Target, a DUF4440 domain-containing protein: MDITAEHEVHHLHDKLQAWFRADVGADALDDLMAHFCADFSMVGIAGRRLDRNAVQALFAGGHGARPGLQISIEAVQAVDALSPLAVLRYREGHSLDGGRPTWRESLAVLRQEQGRWRWLALHEVPMA

Starting nanobody, numbered sequentially along its chain: EVQLVESGGGLVKPGGSLRLSCAASGFTFSSYAMAWFRQAPGKEREFVSAITIGGKTYYVDSVKGRFTISRDNAKNSLYLQMNSLRAEDTAVYYCAAIDVLYRDFPFPKYWGQGTLVTVSS

The predicted pose of the binder on its target:
Amino acid sequence: MDITAEHEVHHLHDKLQAWFRADVGADALDDLMAHFCADFSMVGIAGRRLDRNAVQALFAGGHGARPGLQISIEAVQAVDALSPLAVLRYREGHSLDGGRPTWRESLAVLRQEQGRWRWLALHEVPMA
Amino acid sequence: EVQLVESGGGLVKPGGSLRLSCAASGFTFSSYAMAWFRQAPGKEREFVSAITIGGKTYYVDSVKGRFTISRDNAKNSLYLQMNSLRAEDTAVYYCAAIDVLYRDFPFPKYWGQGTLVTVSS
């Protein structure tokens, strides 16, 4: 199977949806965290910087917190890709129980490690 | 005014026990997931344990079997029972309230000021 950075963007968000819906058990946290580089950091739509340890805490605390969550990934576009790095833009929509989605624009840096793409950095901005 | 106030830190010998408390005020405690973080001198703050709104618990591997997180929503309090303490557990321990709101990605919204735990022979 071709494993591309675009595929990894979709794959992670499928897992995040399942995680926040509790479609998977708590033992899936280690598998979810394996998607992130040891030095991962992000800035989410709340404007706060989070390192990998903080993200792990937020996933742990958020298991099953959004039972009707649907995540849509659109417009994935490579800004540049020079192995072992890929820089991508995409749009991410969140809706609950089929309601009106809220959207964010993301800029992500992925790094290829041991034959897989892992997340190094992520910045999200809410869309008007 | 929102406050998270940690207590129960102190000096303890290896193999000993401490119980940390975090008293919350100024927000609806039962609506937040809660977590403990720690920061050793010269190191980045690291995740230790979390408890969901529904009471599910999570621990980093280094503390599994030794530490127990719990919450009492009636007392607006979070606890960390720390047993079989080791020198590497020496750190300032912080309580955090995690916002799990539908529209936002979960994030630590409120932080305490920390309580020092020193494990030394």

Every structure and binding outcome here is a computer prediction rather than a measurement.

## Step 1: D104Y

Is it correct to say that D104Y outperforms the starting design? No, it is predicted to underperform.

In the binder's CDR3, Asp104 rests against target Ile45 and makes a backbone hydrogen bond to target Arg66. With tyrosine, no reliable bound arrangement emerges, perhaps because the ring needs more room. The starting design remains the current lead.

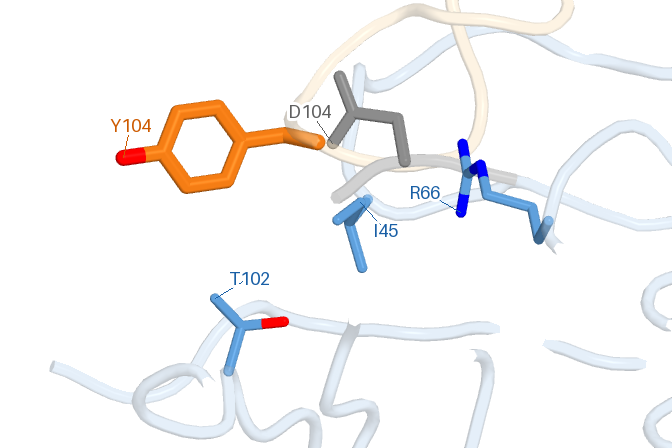
D104Y, with the old side chain in gray, the new one in orange and target Ile45, Arg66 and Thr102 in blue. Each close-up shows one of several predicted models, with close polar atoms joined by dashes; a bond that most other predictions lack is treated as absent in the text.

## Step 2: Y58F

What is the binding consequence of Y58F? Predicted binding is enhanced, and the mutation is kept.

Tyr58 in CDR2 touches target Ala26 and Ala60 and hydrogen-bonds to target His63. Phenylalanine trades that bond for packing against the histidine, keeps both alanines and also reaches target Trp19 and Leu29. This largely nonpolar patch seems to prefer a ring without the hydroxyl.

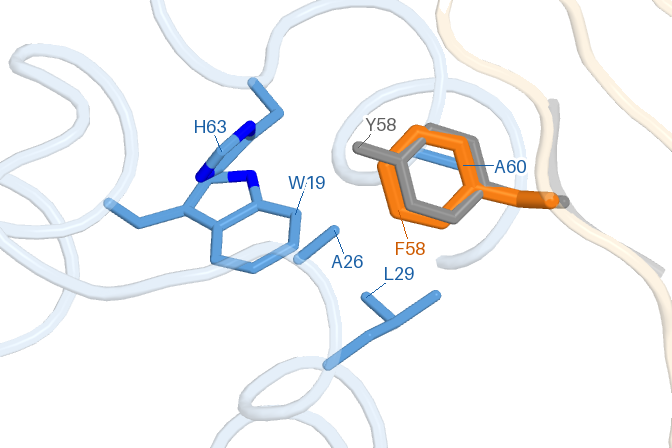
Y58F among target Trp19, Ala26, Leu29, Ala60 and His63.

## Step 3: F105D

Which binds more tightly, the F105D variant or the current lead? Neither; they look about equivalent in the predictions, so Phe105 stays.

This CDR3 ring lies against target Met42, Leu58 and Phe59. Aspartate instead meets target Gly44 and forms a salt bridge with target Arg104, but sits near the target's similarly charged Glu124. Binder Phe47 also loses its contact with target Asn53. The gains and losses plausibly cancel.

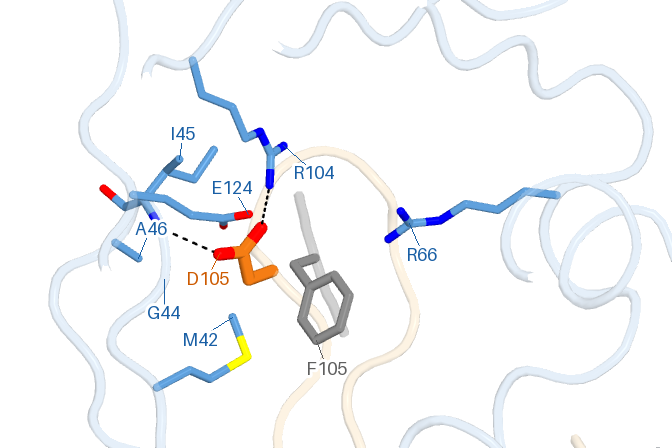
F105D with target residues including Met42, Gly44, Arg104 and Glu124.

## Step 4: F107G

Could you tell me whether F107G loses or gains affinity? It gains predicted affinity and is carried forward.

Phe107 in CDR3 leans on target Ala46 and Arg48, whereas glycine only grazes target Arg48 and Leu58. Elsewhere, binder Phe47 gains a backbone hydrogen bond to target Asn53 and binder Pro108 meets target Ala54, although binder Pro106 leaves target Phe20. A small, flexible residue may let its neighbours settle more favorably.

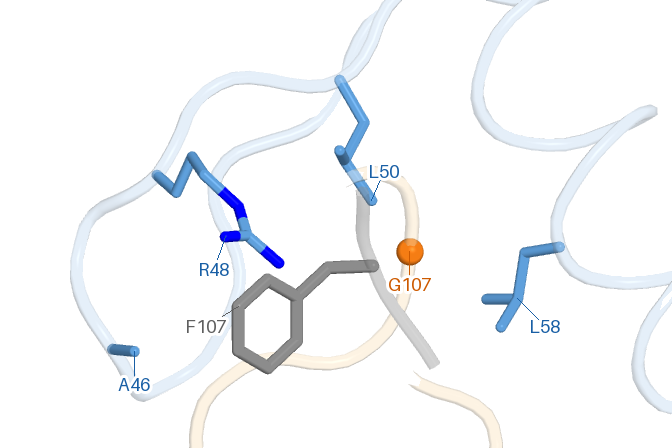
F107G beside target Ala46, Arg48, Leu50 and Leu58.

## Step 5: A50W

Does A50W weaken binding? Yes, by a large margin in the predictions.

Ala50 in CDR2 sits against target Ala60, and the tryptophan variant cannot be placed reliably. A spot where two alanines meet probably lacks space for an indole, and Ala50 stays.

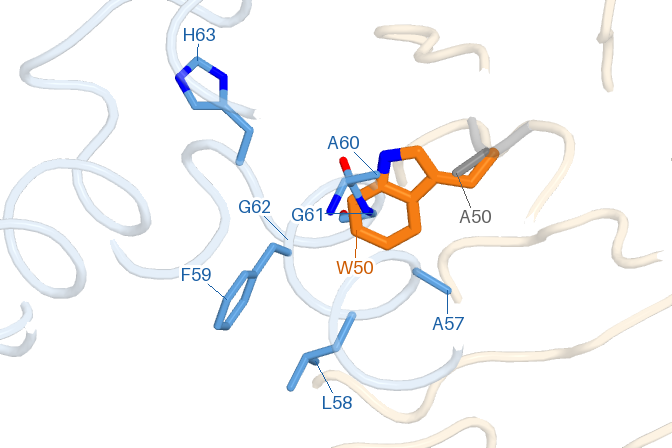
A50W laid onto the current lead's pose, with target residues Ala57 through His63.

## Step 6: L101K

Is it fair to say that L101K binds better than the current lead? No, it is computed to do far worse, and Leu101 stays.

At this CDR3 position, leucine and lysine both merely brush target Arg66, so the contacts do not explain the drop. Repulsion between lysine and that arginine is one possibility.

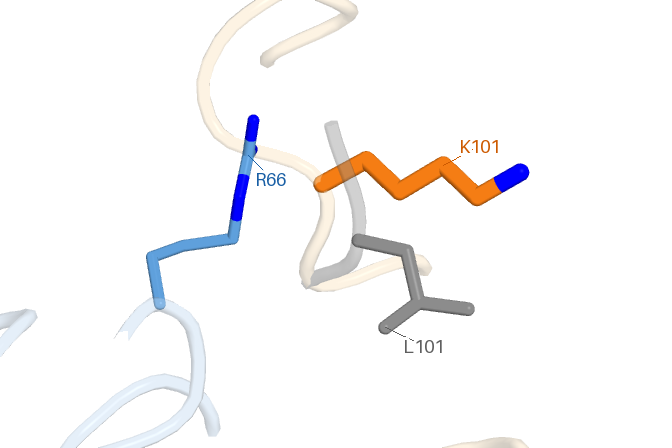
L101K next to target Arg66.

## Step 7: F58W

How would you sum up the effect of F58W? Modelled binding is sharply reduced, and the mutation is dropped.

Binder Phe58 nestles among target Trp19, Ala26, Leu29, Ala60 and His63. Tryptophan yields no trustworthy complex. Though also aromatic, it may be too large for this patch.

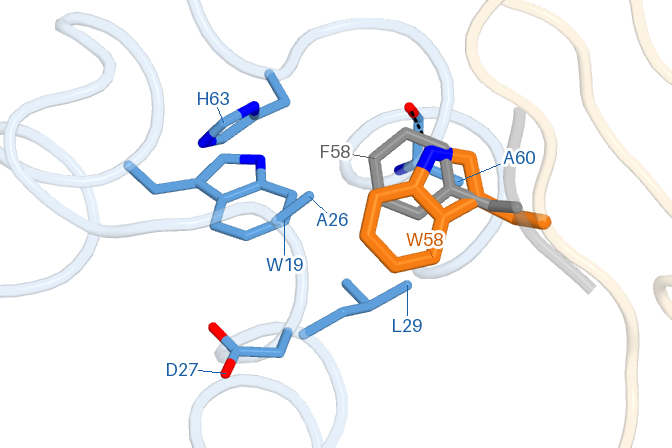
F58W with target Trp19, Ala26, Asp27, Leu29, Ala60 and His63.

## Step 8: A35W

Between the A35W variant and the current lead, which holds the target more tightly? The current lead is predicted to, by far, and keeps its place.

Ala35 in CDR1 makes only glancing contact with target Ala57. With tryptophan the binding geometry is uncertain, which suggests that light contact need not mean spare room.

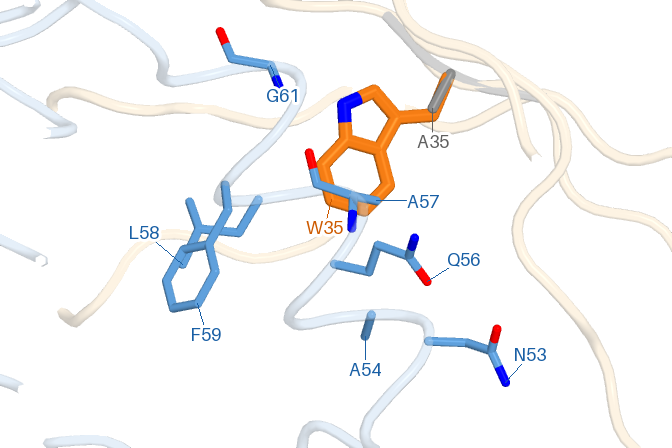
A35W laid onto the current lead's pose, near target residues including Asn53, Ala54, Ala57 and Leu58.

## Step 9: G107S

Does G107S gain or lose affinity relative to the current lead? It loses a great deal of predicted affinity, so Gly107 stays.

Binder Gly107 scarcely meets target Arg48 and Leu58, yet serine leaves no dependable binding mode. The loop may need a backbone shape that glycine adopts easily, or may lack room for even a small side chain in this conformation.

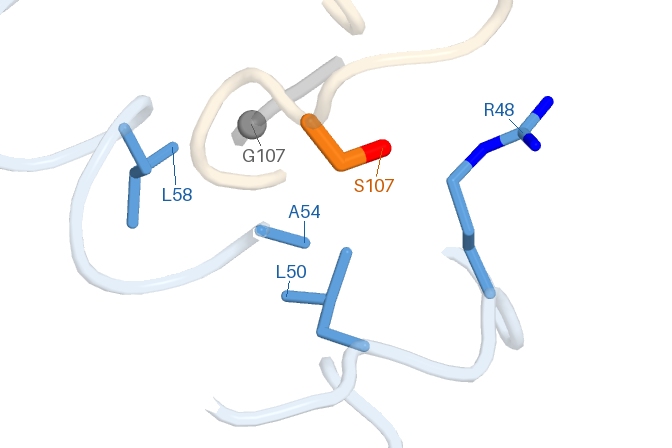
G107S beside target Arg48, Leu50, Ala54 and Leu58.

## Step 10: F105D

Does F105D weaken binding when made alongside Gly107? No, it strengthens predicted binding and joins the current lead.

Binder Phe105 now lies against target Ala46 and Arg48, which binder Phe107 once touched. Aspartate keeps that packing and adds a salt bridge and a backbone hydrogen bond to the arginine. Only F107G separates this background from that of step 3, so the glycine appears to bring position 105 to a spot where negative charge pays off.

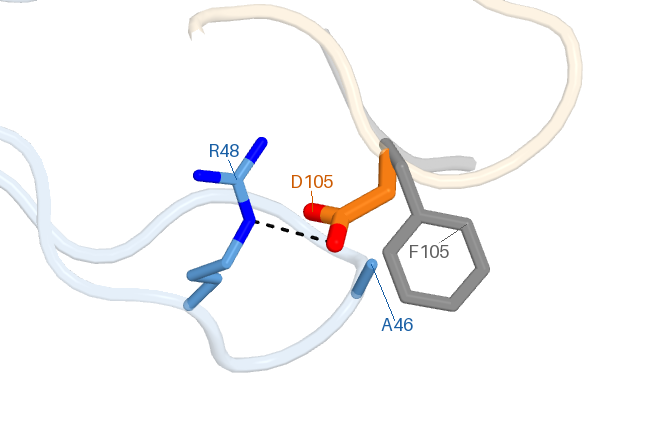
F105D with target Ala46 and Arg48.

## Step 11: D105V

Is it true that D105V outperforms the current lead? No, it is expected to bind less well, and Asp105 stays.

Valine still touches target Ala46 and Arg48 but gives up the aspartate's salt bridge and backbone hydrogen bond. Binder Pro106 also parts from target Leu58. Nonpolar contact alone seems insufficient to replace the charge pairing.

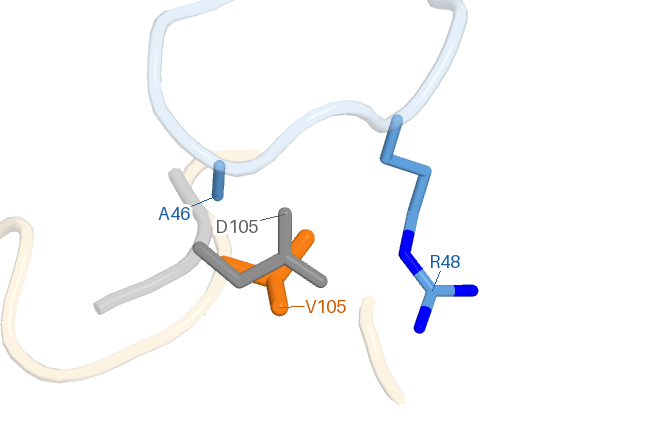
D105V beside target Ala46 and Arg48.

## Step 12: A35T

What does A35T do to binding? It greatly reduces it in the predictions, and Ala35 stays.

Binder Ala35 just reaches target Ala57, while threonine gives no convincing complex. Since both this modest enlargement and tryptophan fare badly, the position probably has very little space.

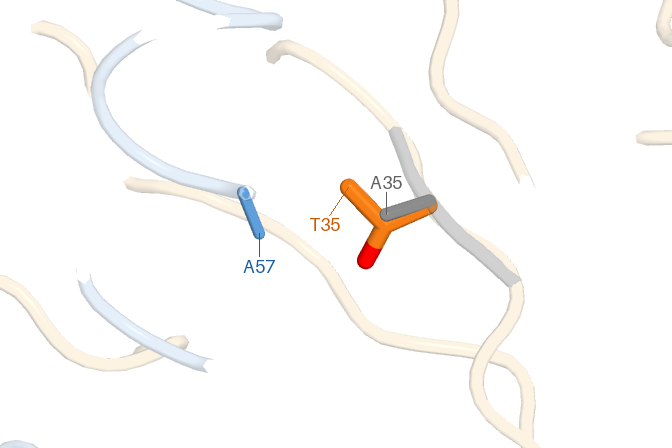
A35T laid onto the current lead's pose, with target Ala57.

## Step 13: D105Y

Which is the tighter binder, the D105Y variant or the current lead? The current lead is, as modelled, and it stands.

Tyrosine retains contact with target Ala46 and Arg48 but lacks the aspartate's salt bridge and backbone hydrogen bond. In this background phenylalanine, valine and tyrosine all trail aspartate, pointing to charge as the useful feature.

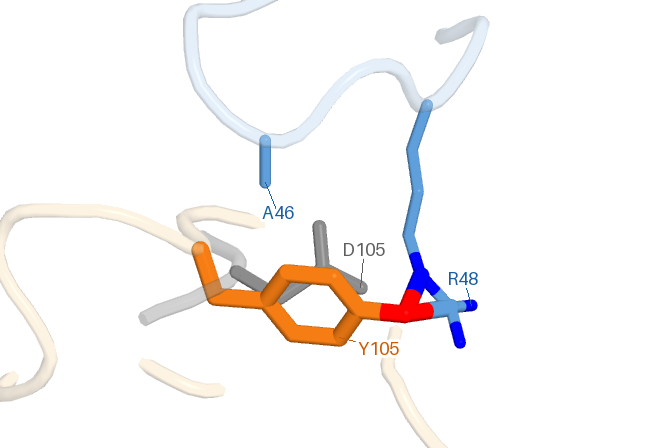
D105Y against target Ala46 and Arg48.

## Step 14: F58K

Can you say whether F58K loses or gains affinity? Its computed affinity falls steeply, and Phe58 stays.

The binder takes up a different pose. Its position 58 leaves the patch around target Trp19 and Leu29, and the lysine instead touches target Ala22 and forms a salt bridge with target Asp23. That pairing apparently cannot repay the lost aromatic packing.

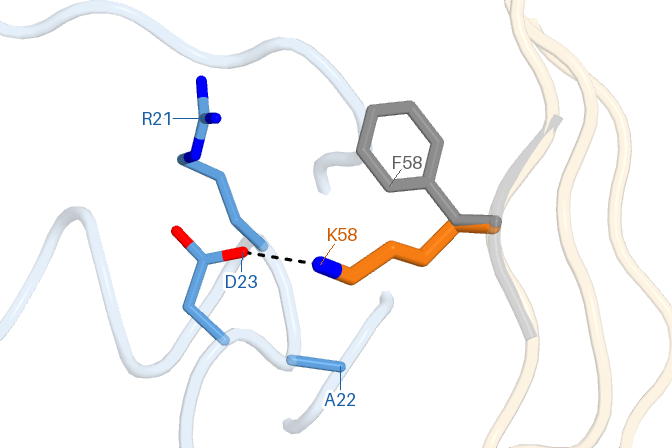
F58K with the old binder laid onto the new pose, beside target Arg21, Ala22 and Asp23.

## Step 15: Y102S

Does Y102S weaken binding? No, it is predicted to strengthen it, and the variant becomes the current lead.

Tyr102 in CDR3 presses against target Phe20, Leu58 and Arg66, whereas serine only skims the arginine. Contacts alone do not explain the gain; the smaller residue may ease crowding in the loop.

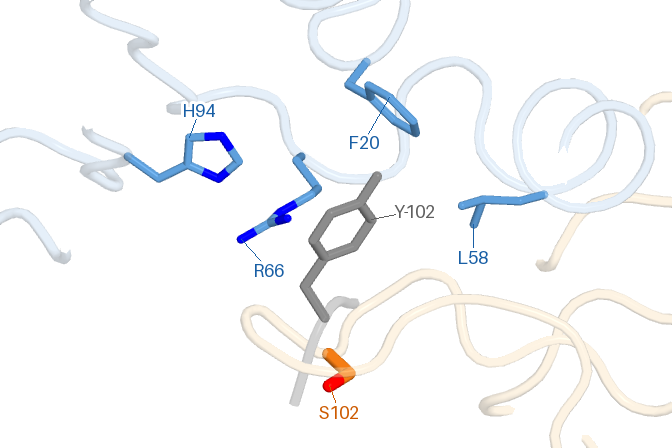
Y102S with target Phe20, Leu58, Arg66 and His94.

## Step 16: S102Q

What is the effect of S102Q on binding? Predicted binding is reduced, so Ser102 stays.

Binder Ser102 lightly meets target Arg66, but glutamine finds no consistent partner on the target. Like tyrosine it trails serine, which suggests that small size helps here.

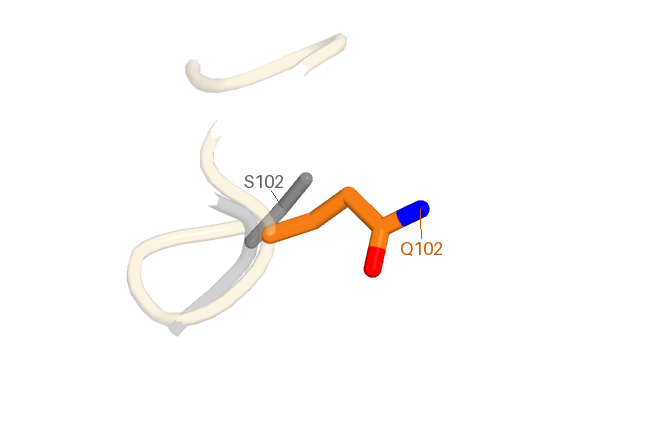
S102Q, with no target residue close enough to be drawn.

## What this target wants

The best design of the series carries Y58F, Y102S, F105D and F107G: EVQLVESGGGLVKPGGSLRLSCAASGFTFSSYAMAWFRQAPGKEREFVSAITIGGKTFYVDSVKGRFTISRDNAKNSLYLQMNSLRAEDTAVYYCAAIDVLSRDDPGPKYWGQGTLVTVSS

It is predicted to bind far better than the starting design, and its interface is modelled with confidence.

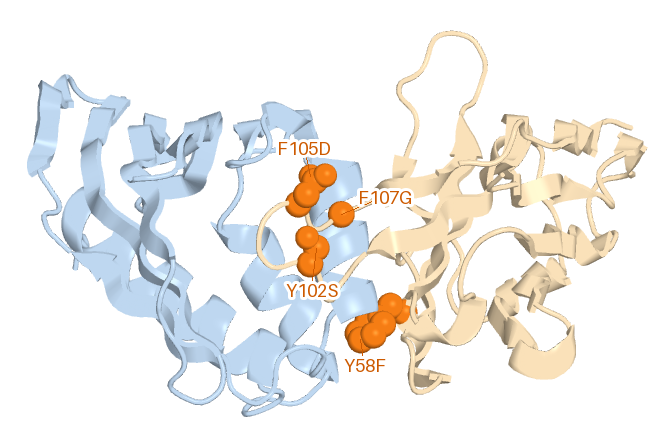
The whole final complex, with the target in pale blue, the binder in pale orange and side chains that differ from the start as orange spheres.

The predictions favor phenylalanine at binder position 58, facing target Trp19, Ala26, Leu29, Ala60 and His63. In CDR3 they favor aspartate at 105, paired with target Arg48, a benefit seen only with glycine at 107. They also prefer a small serine at 102, leucine over lysine at 101 and aspartate over tyrosine at 104.

Residues left unvaried supply much of the remaining modelled interface. Binder Pro106 and Pro108 make backbone hydrogen bonds to target Arg48, while binder Phe37, Phe47 and Ile98 line the target helix around Ala57.

Facing that helix, binder positions 35 and 50 do best as alanine among the residues tried. The predictions argue against adding bulk there, replacing Gly107, removing the charge at 105, or putting a larger ring or a positive charge at 58.